User: The target is a sulfate permease and related transporter (MFS superfamily) from Gynuella sunshinyii, possibly just one domain of it.

Target sequence: MGNTFNVPCPEMMGINNVDEIKNLLTEAIDSHSDIALQLASVNKIDTTAVQLLIALKQKLESQNNRLILSEPSEQVLKVVKLLGVNTLLGLVD

Starting nanobody, numbered sequentially along its chain: EVQLVESGGGLVQTGGSLRLSCTASGSISSFILMGWYRQVPGTQYELVAGITRSGITAYEDSVKGRFTISRDNAKNTLYLQMNSLKPEDTGMYYCAGIYSDPDDRSWGQGTQVTVSS

Modelled complex:
Amino acid sequence: MGNTFNVPCPEMMGINNVDEIKNLLTEAIDSHSDIALQLASVNKIDTTAVQLLIALKQKLESQNNRLILSEPSEQVLKVVKLLGVNTLLGLVD
Amino acid sequence: EVQLVESGGGLVQTGGSLRLSCTASGSISSFILMGWYRQVPGTQYELVAGITRSGITAYEDSVKGRFTISRDNAKNTLYLQMNSLKPEDTGMYYCAGIYSDPDDRSWGQGTQVTVSS
Repeated sequence: MGNTFNVPCPEMMGINNVDEIKNLLTEAIDSHSDIALQLASVNKIDTTAVQLLIALKQKLESQNNRLILSEPSEQVLKVVKLLGVNTLLGLVD
Repeated sequence: EVQLVESGGGLVQTGGSLRLSCTASGSISSFILMGWYRQVPGTQYELVAGITRSGITAYEDSVKGRFTISRDNAKNTLYLQMNSLKPEDTGMYYCAGIYSDPDDRSWGQGTQVTVSS
């Protein structure tokens, strides 16, 4: 129980680099802390990446930890809103 | 192109239950995310319940503990069990299946759920 674990996210998050994203999130889950994803630099995000964020949120909740989406870029906000998961992922409109 | 058809909506009193079904014209196992969305007239669509290809489920806070999403890949059908219904659950419920491109989606025509007090 401690500080927030910060994850700097790559500029592209999706089907073309899903293994990289999974590895980053696995390291974050192993910290057993709240996770803050740093999303300011994300230029492209797809449904594959968003479903990984949903899975991450569920895993963190099982650990009594929170998922924080920090400084989401315009593209992240657009795709999350298009998929209708902004509230589920903890983003206020 | 996979087509989705919802059924099971109707009028029910507060505290009642409904089970929504979404039958697909083809395999649902290829969708990255499937879910049930609801719209209240004059409002935006919201995800009520979602299920990932691997089976991870997620629920909007207002329905947790009352609604259960499930699927049967052999029947190409997605379900939503809705218990302890409240008037605020009233709305048009849509089934959606989304591929990796978030604009590449199948969307049903909806089924109306109305919960009276």

Expert: Every structure and every effect on binding discussed here is a computed prediction, not a measurement.

User: The starting nanobody is the template. What does Tyr99His do in its CDR3? The backbone of Tyr99 hydrogen-bonds to the target's Thr47.

Expert: The modelled interaction gets much weaker, and the nanobody has no reliable placement. Histidine could make the same backbone bond, so the contacts don't explain this. Tyrosine may help shape the loop.

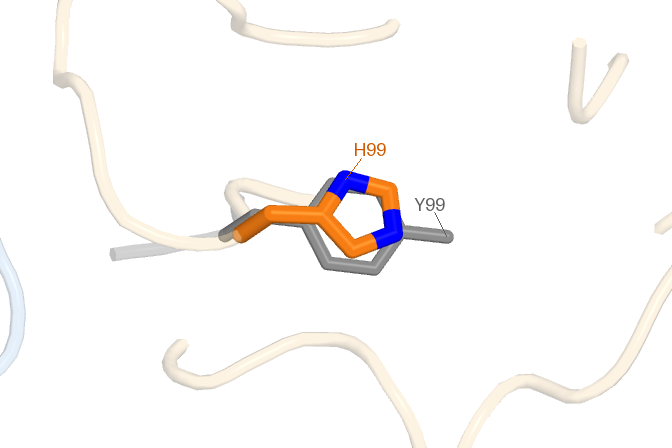
Tyr99His, with the old side chain gray and the new one orange; target residues, blue in these close-ups, are too distant to appear here. Throughout, dashed lines are the polar contacts of just the one model drawn; the discussion ignores those that don't recur across predictions.

User: What about Ser100Thr + Pro102Ala in CDR3? Ser100 hydrogen-bonds to the target's Asp46 and Thr48, and through its backbone to Thr47. Pro102 rests against the target's Asp46, Val79, Leu82 and Leu83.

Expert: The pair is expected to hurt badly, and the binding position becomes uncertain. Threonine's extra methyl may crowd the site, or alanine may lack proline's rigidity and nonpolar surface. Their effects can't be separated here.

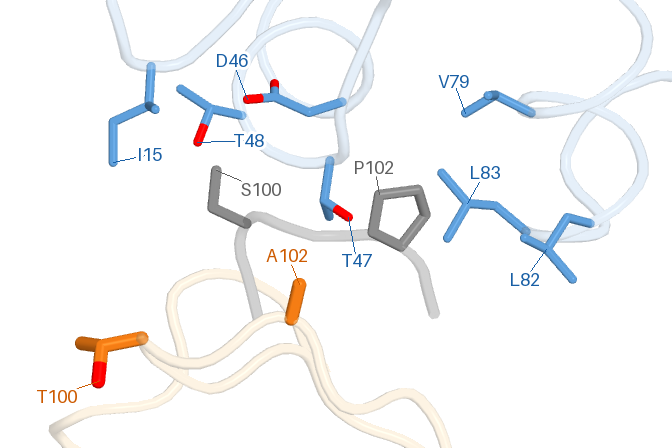
Ser100Thr + Pro102Ala overlaid on the template's pose, with target residues Asp46, Thr47, Thr48, Val79, Leu82 and Leu83.

User: And Asp101Arg? This CDR3 aspartate only grazes the target's Thr47.

Expert: Predicted affinity falls sharply, with no dependable pose. So marginal a contact can't account for that, but reversing the charge might disturb the loop.

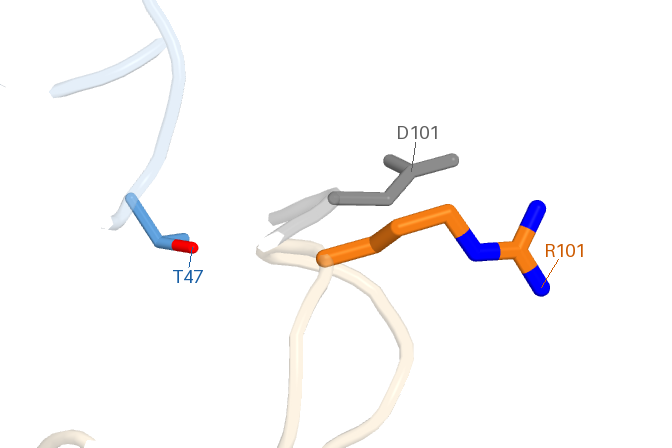
Asp101Arg beside the target's Thr47.

User: How does Ser100Arg fare, given the serine's hydrogen bonds to the target's Asp46, Thr47 and Thr48?

Expert: It is expected to reduce affinity, and the model can't place the nanobody with confidence. Arginine could in principle pair with the target's Asp46, but it is probably too long to stand in for a short hydroxyl group.

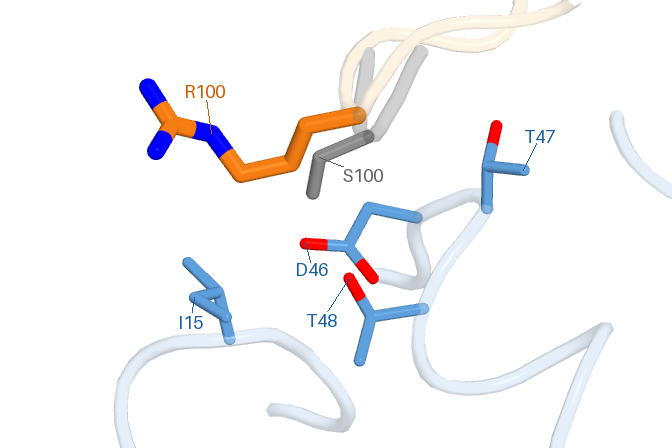
Ser100Arg with the target's Ile15, Asp46, Thr47 and Thr48.

User: Next is Ala58Tyr + Arg105Phe. Ala58 in CDR2 touches the target's Gln58 and Leu88, while Arg105 in CDR3 hydrogen-bonds to the backbone of the target's Leu82.

Expert: Together they greatly weaken the modelled interaction, leaving no trustworthy pose. Tyrosine may be too bulky for alanine's space, and phenylalanine cannot make arginine's hydrogen bond. Either substitution could be responsible.

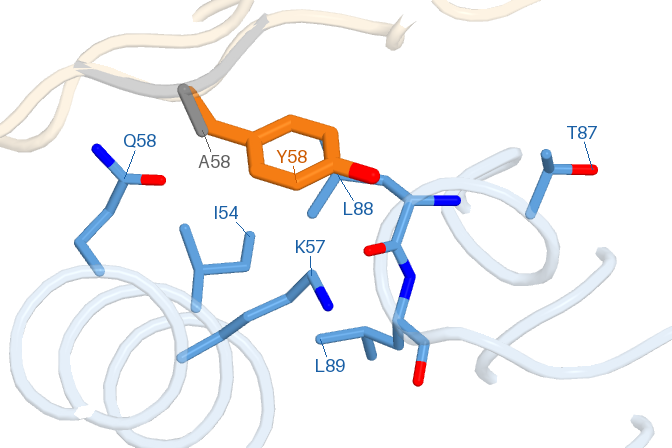
Ala58Tyr overlaid on the template's pose, near target residues including Ile54, Gln58 and Leu88.

User: What happens with Ile32Thr in CDR1, where isoleucine lies against the target's Thr47 and Gln51?

Expert: The modelled interaction gets stronger, and this design becomes the template. Thr32 touches the same target residues, so the contacts offer no clear explanation. A smaller, more polar side chain plausibly suits these polar neighbors.

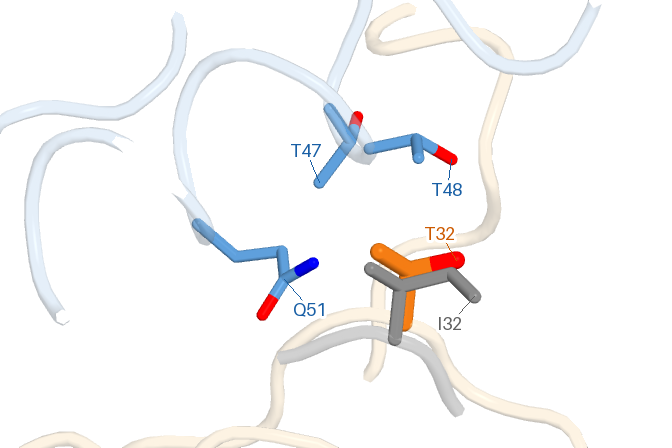
Ile32Thr with the target's Thr47, Thr48 and Gln51.

User: On that template, what does Ser100Tyr do? Serine is still hydrogen-bonded to the target's Asp46, Thr47 and Thr48.

Expert: A large loss of affinity is predicted, and the pose is unreliable. Tyrosine has a hydroxyl too, but its ring probably holds that group too far out to reach serine's partners.

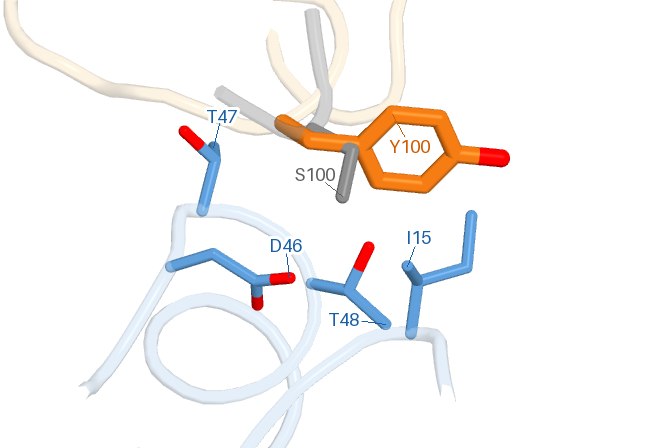
Ser100Tyr overlaid on the template's pose, with the target's Ile15, Asp46, Thr47 and Thr48.

User: And Leu33Thr in CDR1? The leucine sits against the target's Ile54.

Expert: This is expected to hurt considerably, and no convincing placement emerges. Leucine's shape and nonpolar surface may matter both for meeting the target and for supporting the nanobody's own loops.

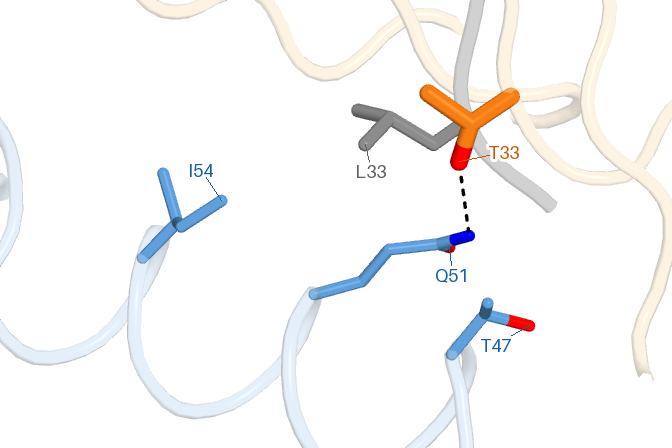
Leu33Thr with the target's Thr47, Gln51 and Ile54.

User: What about Thr52Leu + Ala58Val in CDR2? In the template, Thr52 contacts the target's Gln51, and Ala58 the target's Leu88.

Expert: The combination is expected to enhance affinity, so it is the new template. Leu52 meets the target's Ile54 and Ala55, and Val58 meets its Ile54 and Leu88, although the nanobody's Ile56 loses touch with the target's Ala55 and Gln58. Moderately larger aliphatic side chains seem to cover this nonpolar patch better, but neither can be credited alone.

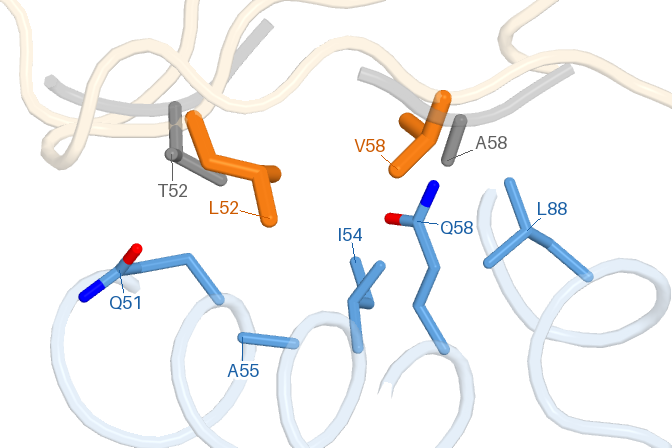
Thr52Leu + Ala58Val with the target's Gln51, Ile54, Ala55, Gln58 and Leu88.

User: Next comes Thr32Ile + Ser100Lys. Thr32 now lies against the target's Thr47 and Thr48. Ser100 touches the target's Ile15 and hydrogen-bonds to its Asp46, Thr47 and Thr48.

Expert: The modelled interaction gets far weaker. Lys100 keeps the backbone bonds to the target's Thr47 and touches its Ile15 and Asp46, but serine's other hydrogen bonds vanish. Ile32 contacts the target's Thr47 and Gln51. Elsewhere, the nanobody's Lys64 gains a salt bridge to the target's Glu61, while its Gln44 leaves the target's Lys81. Both the lost hydroxyl and the return to isoleucine probably contribute.

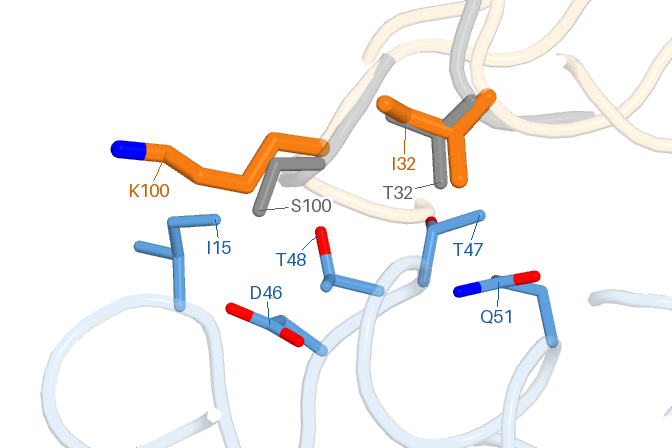
Thr32Ile + Ser100Lys with the target's Ile15, Asp46, Thr47, Thr48 and Gln51.

User: How does Ser100Tyr fare on this template, where serine has those same contacts?

Expert: It is expected to reduce affinity steeply. Tyr100 retains the backbone bonds to the target's Thr47 and the contact with its Ile15, but makes no hydrogen bond to its Asp46 or Thr48. The nanobody's Thr32 also shifts from the target's Thr48 to Gln51, and its Gln44 loses the target's Lys81. The backbone bonds alone appear insufficient.

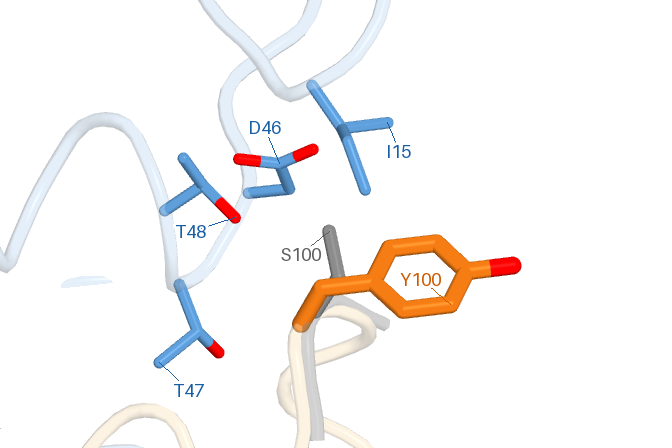
Ser100Tyr with the target's Ile15, Asp46, Thr47 and Thr48.

User: What does Pro102Ser do? Proline nestles among the target's Asp46, Val79, Leu82 and Leu83.

Expert: Predicted binding suffers heavily, and the nanobody's position is left in doubt. A flexible, polar residue is probably a poor replacement for a rigid ring on this largely hydrophobic surface.

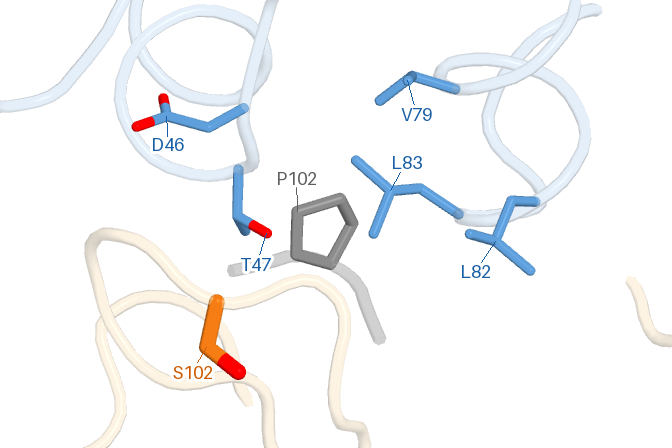
Pro102Ser overlaid on the template's pose, with the target's Asp46, Thr47, Val79, Leu82 and Leu83.

User: And Ser100Gly, at the serine that touches the target's Ile15 and bonds to its Asp46, Thr47 and Thr48?

Expert: The modelled interaction gets much weaker. Gly100 keeps only the backbone bonds to the target's Thr47, and the nanobody's Thr32 loses contact with the target's Thr48. Glycine can't crowd anything, which suggests that the position needs serine's well-placed hydroxyl as well as its small size.

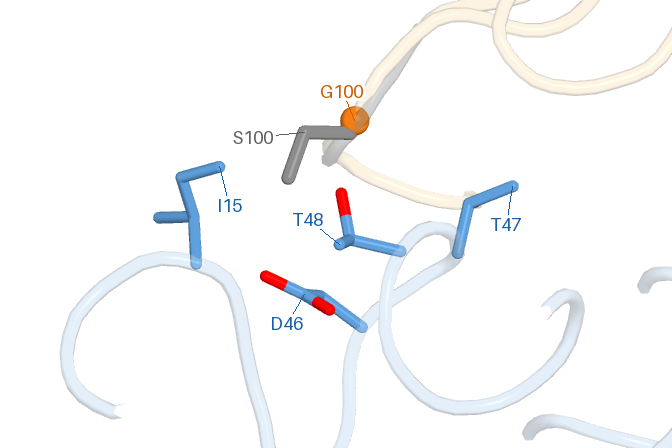
Ser100Gly with the target's Ile15, Asp46, Thr47 and Thr48.

User: What about Ile98Phe in CDR3? The isoleucine contacts the target's Thr47 and Leu83.

Expert: This is expected to help, and it carries forward into the template. Phe98 touches only the target's Leu83, and the nanobody's Arg105 loses its hydrogen bond and packing with the target's Leu82. With contacts lost, the reason isn't evident, though the broad ring may fit the leucine more snugly.

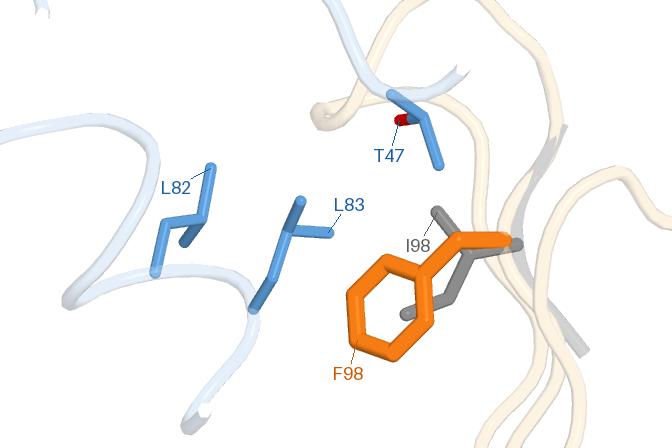
Ile98Phe with the target's Thr47, Leu82 and Leu83.

User: With Phe98 in place, what does Ser100Tyr do? Serine still touches the target's Ile15 and bonds to its Asp46, Thr47 and Thr48.

Expert: Affinity is expected to drop. Tyr100 keeps the target's Ile15 and the backbone bonds to its Thr47, but again misses the bonds to its Asp46 and Thr48, the likely cause. The nanobody's Thr32 also leaves the target's Thr48, and its Arg53 loses a backbone bond to the target's Gln51.

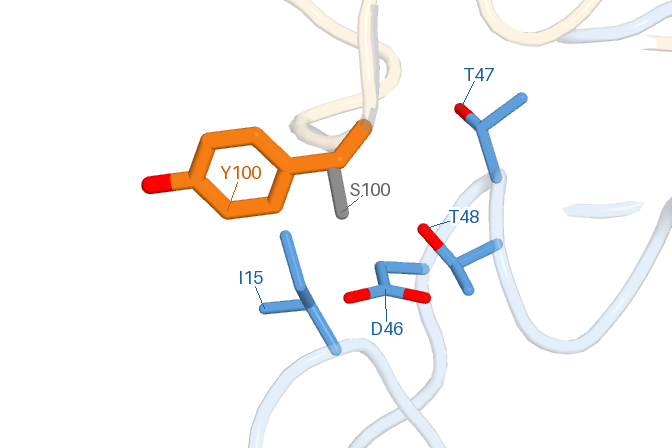
Ser100Tyr in the Phe98 design, with the target's Ile15, Asp46, Thr47 and Thr48.

User: Next is Leu33Met + Arg53Ser. Leu33 now only brushes the target's Thr47, Leu83 and Val85. The backbone of Arg53, in CDR2, hydrogen-bonds to the target's Gln51.

Expert: The pair is expected to hurt severely. Met33 reaches the target's Ile54, and Ser53 keeps the backbone bond while adding a side-chain bond to the target's Gln51, so the contacts don't explain the loss. The earlier threonine result hints that leucine's shape matters at position 33, but neither substitution is isolated here.

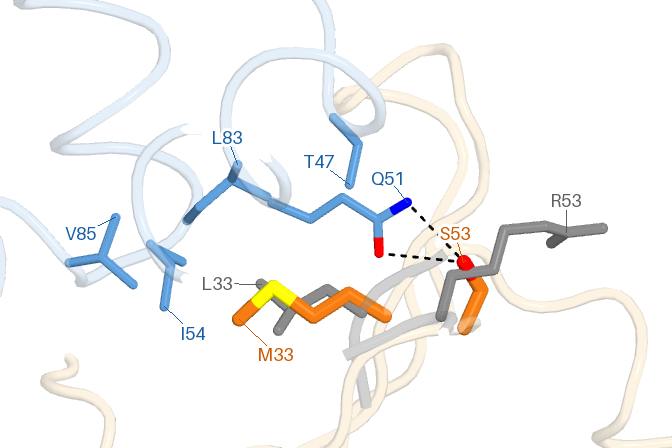
Leu33Met + Arg53Ser with the target's Thr47, Gln51, Ile54, Leu83 and Val85.

User: And Arg53Gln, starting from that same backbone bond to the target's Gln51?

Expert: The modelled interaction gets stronger, making this the template. Gln53 keeps the backbone bond and adds a side-chain bond to the target's Gln51, while the nanobody's Tyr37 gains packing against the target's Leu83. A neutral amide plausibly pairs well with another glutamine. Ser53 also bonds there, however, so such a bond doesn't guarantee a better design.

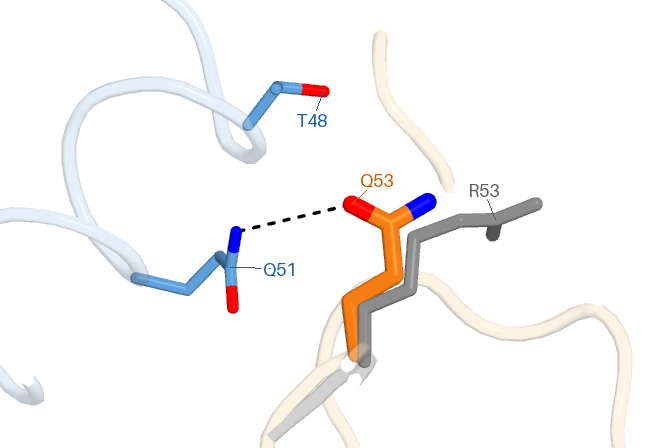
Arg53Gln with the target's Thr48 and Gln51.

User: What happens with Pro102Gly? Proline still rests on the target's Asp46, Val79, Leu82 and Leu83.

Expert: It is expected to reduce affinity greatly. Gly102 makes a backbone bond to the target's Thr47 but loses all of proline's packing. The nanobody's Tyr37 stops packing against the target's Leu83, and its Gln53 loses the backbone bond to the target's Gln51. As with serine, the ring's stiffness and nonpolar surface are probably missed.

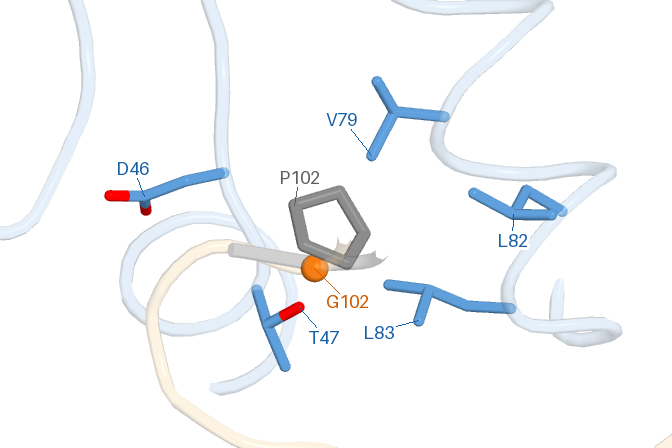
Pro102Gly with the target's Asp46, Thr47, Val79, Leu82 and Leu83.

User: Which design comes out best overall?

Expert: The one carrying Ile32Thr + Thr52Leu + Arg53Gln + Ala58Val + Ile98Phe. Its interface is modelled with confidence, and its predicted binding is far stronger than the starting nanobody's.

Final sequence: EVQLVESGGGLVQTGGSLRLSCTASGSISSFTLMGWYRQVPGTQYELVAGILQSGITVYEDSVKGRFTISRDNAKNTLYLQMNSLKPEDTGMYYCAGFYSDPDDRSWGQGTQVTVSS

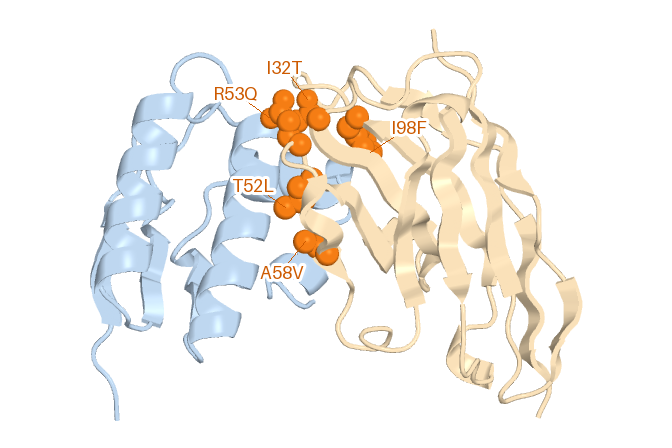
The whole final complex, with the target pale blue, the nanobody pale orange and the side chains that differ from the start as orange spheres.

User: So what does this target want from a binder?

Expert: The predictions favor a precisely shaped CDR3. The nanobody's Ser100 supplies a small hydroxyl for the target's Asp46 and Thr48, while the backbone of Tyr99 and Ser100 holds the target's Thr47. Rigid Pro102 covers the target's Val79, Leu82 and Leu83, and aromatic Phe98 also meets that Leu83.

In CDR2, they favor medium-sized aliphatic residues, Leu52 and Val58 together, against the target's Ile54, Ala55 and Leu88. Polar neighbors suit neutral polar partners: the nanobody's Gln53 at the target's Gln51, and its Thr32 by the target's Thr47 and Thr48.

The framework contributes untested contacts, including Tyr37 and Leu47 along the target's Leu83 to Val85, and Lys64 with the target's Glu61.

The predictions argue against replacing the nanobody's Ser100 or Pro102, whether to add bulk, charge or flexibility. They also favor keeping its Leu33, Tyr99 and Asp101, whose side chains may matter more for loop shape than for direct contact. Tyrosine at its position 58 is suspect too, though it appears only alongside another substitution.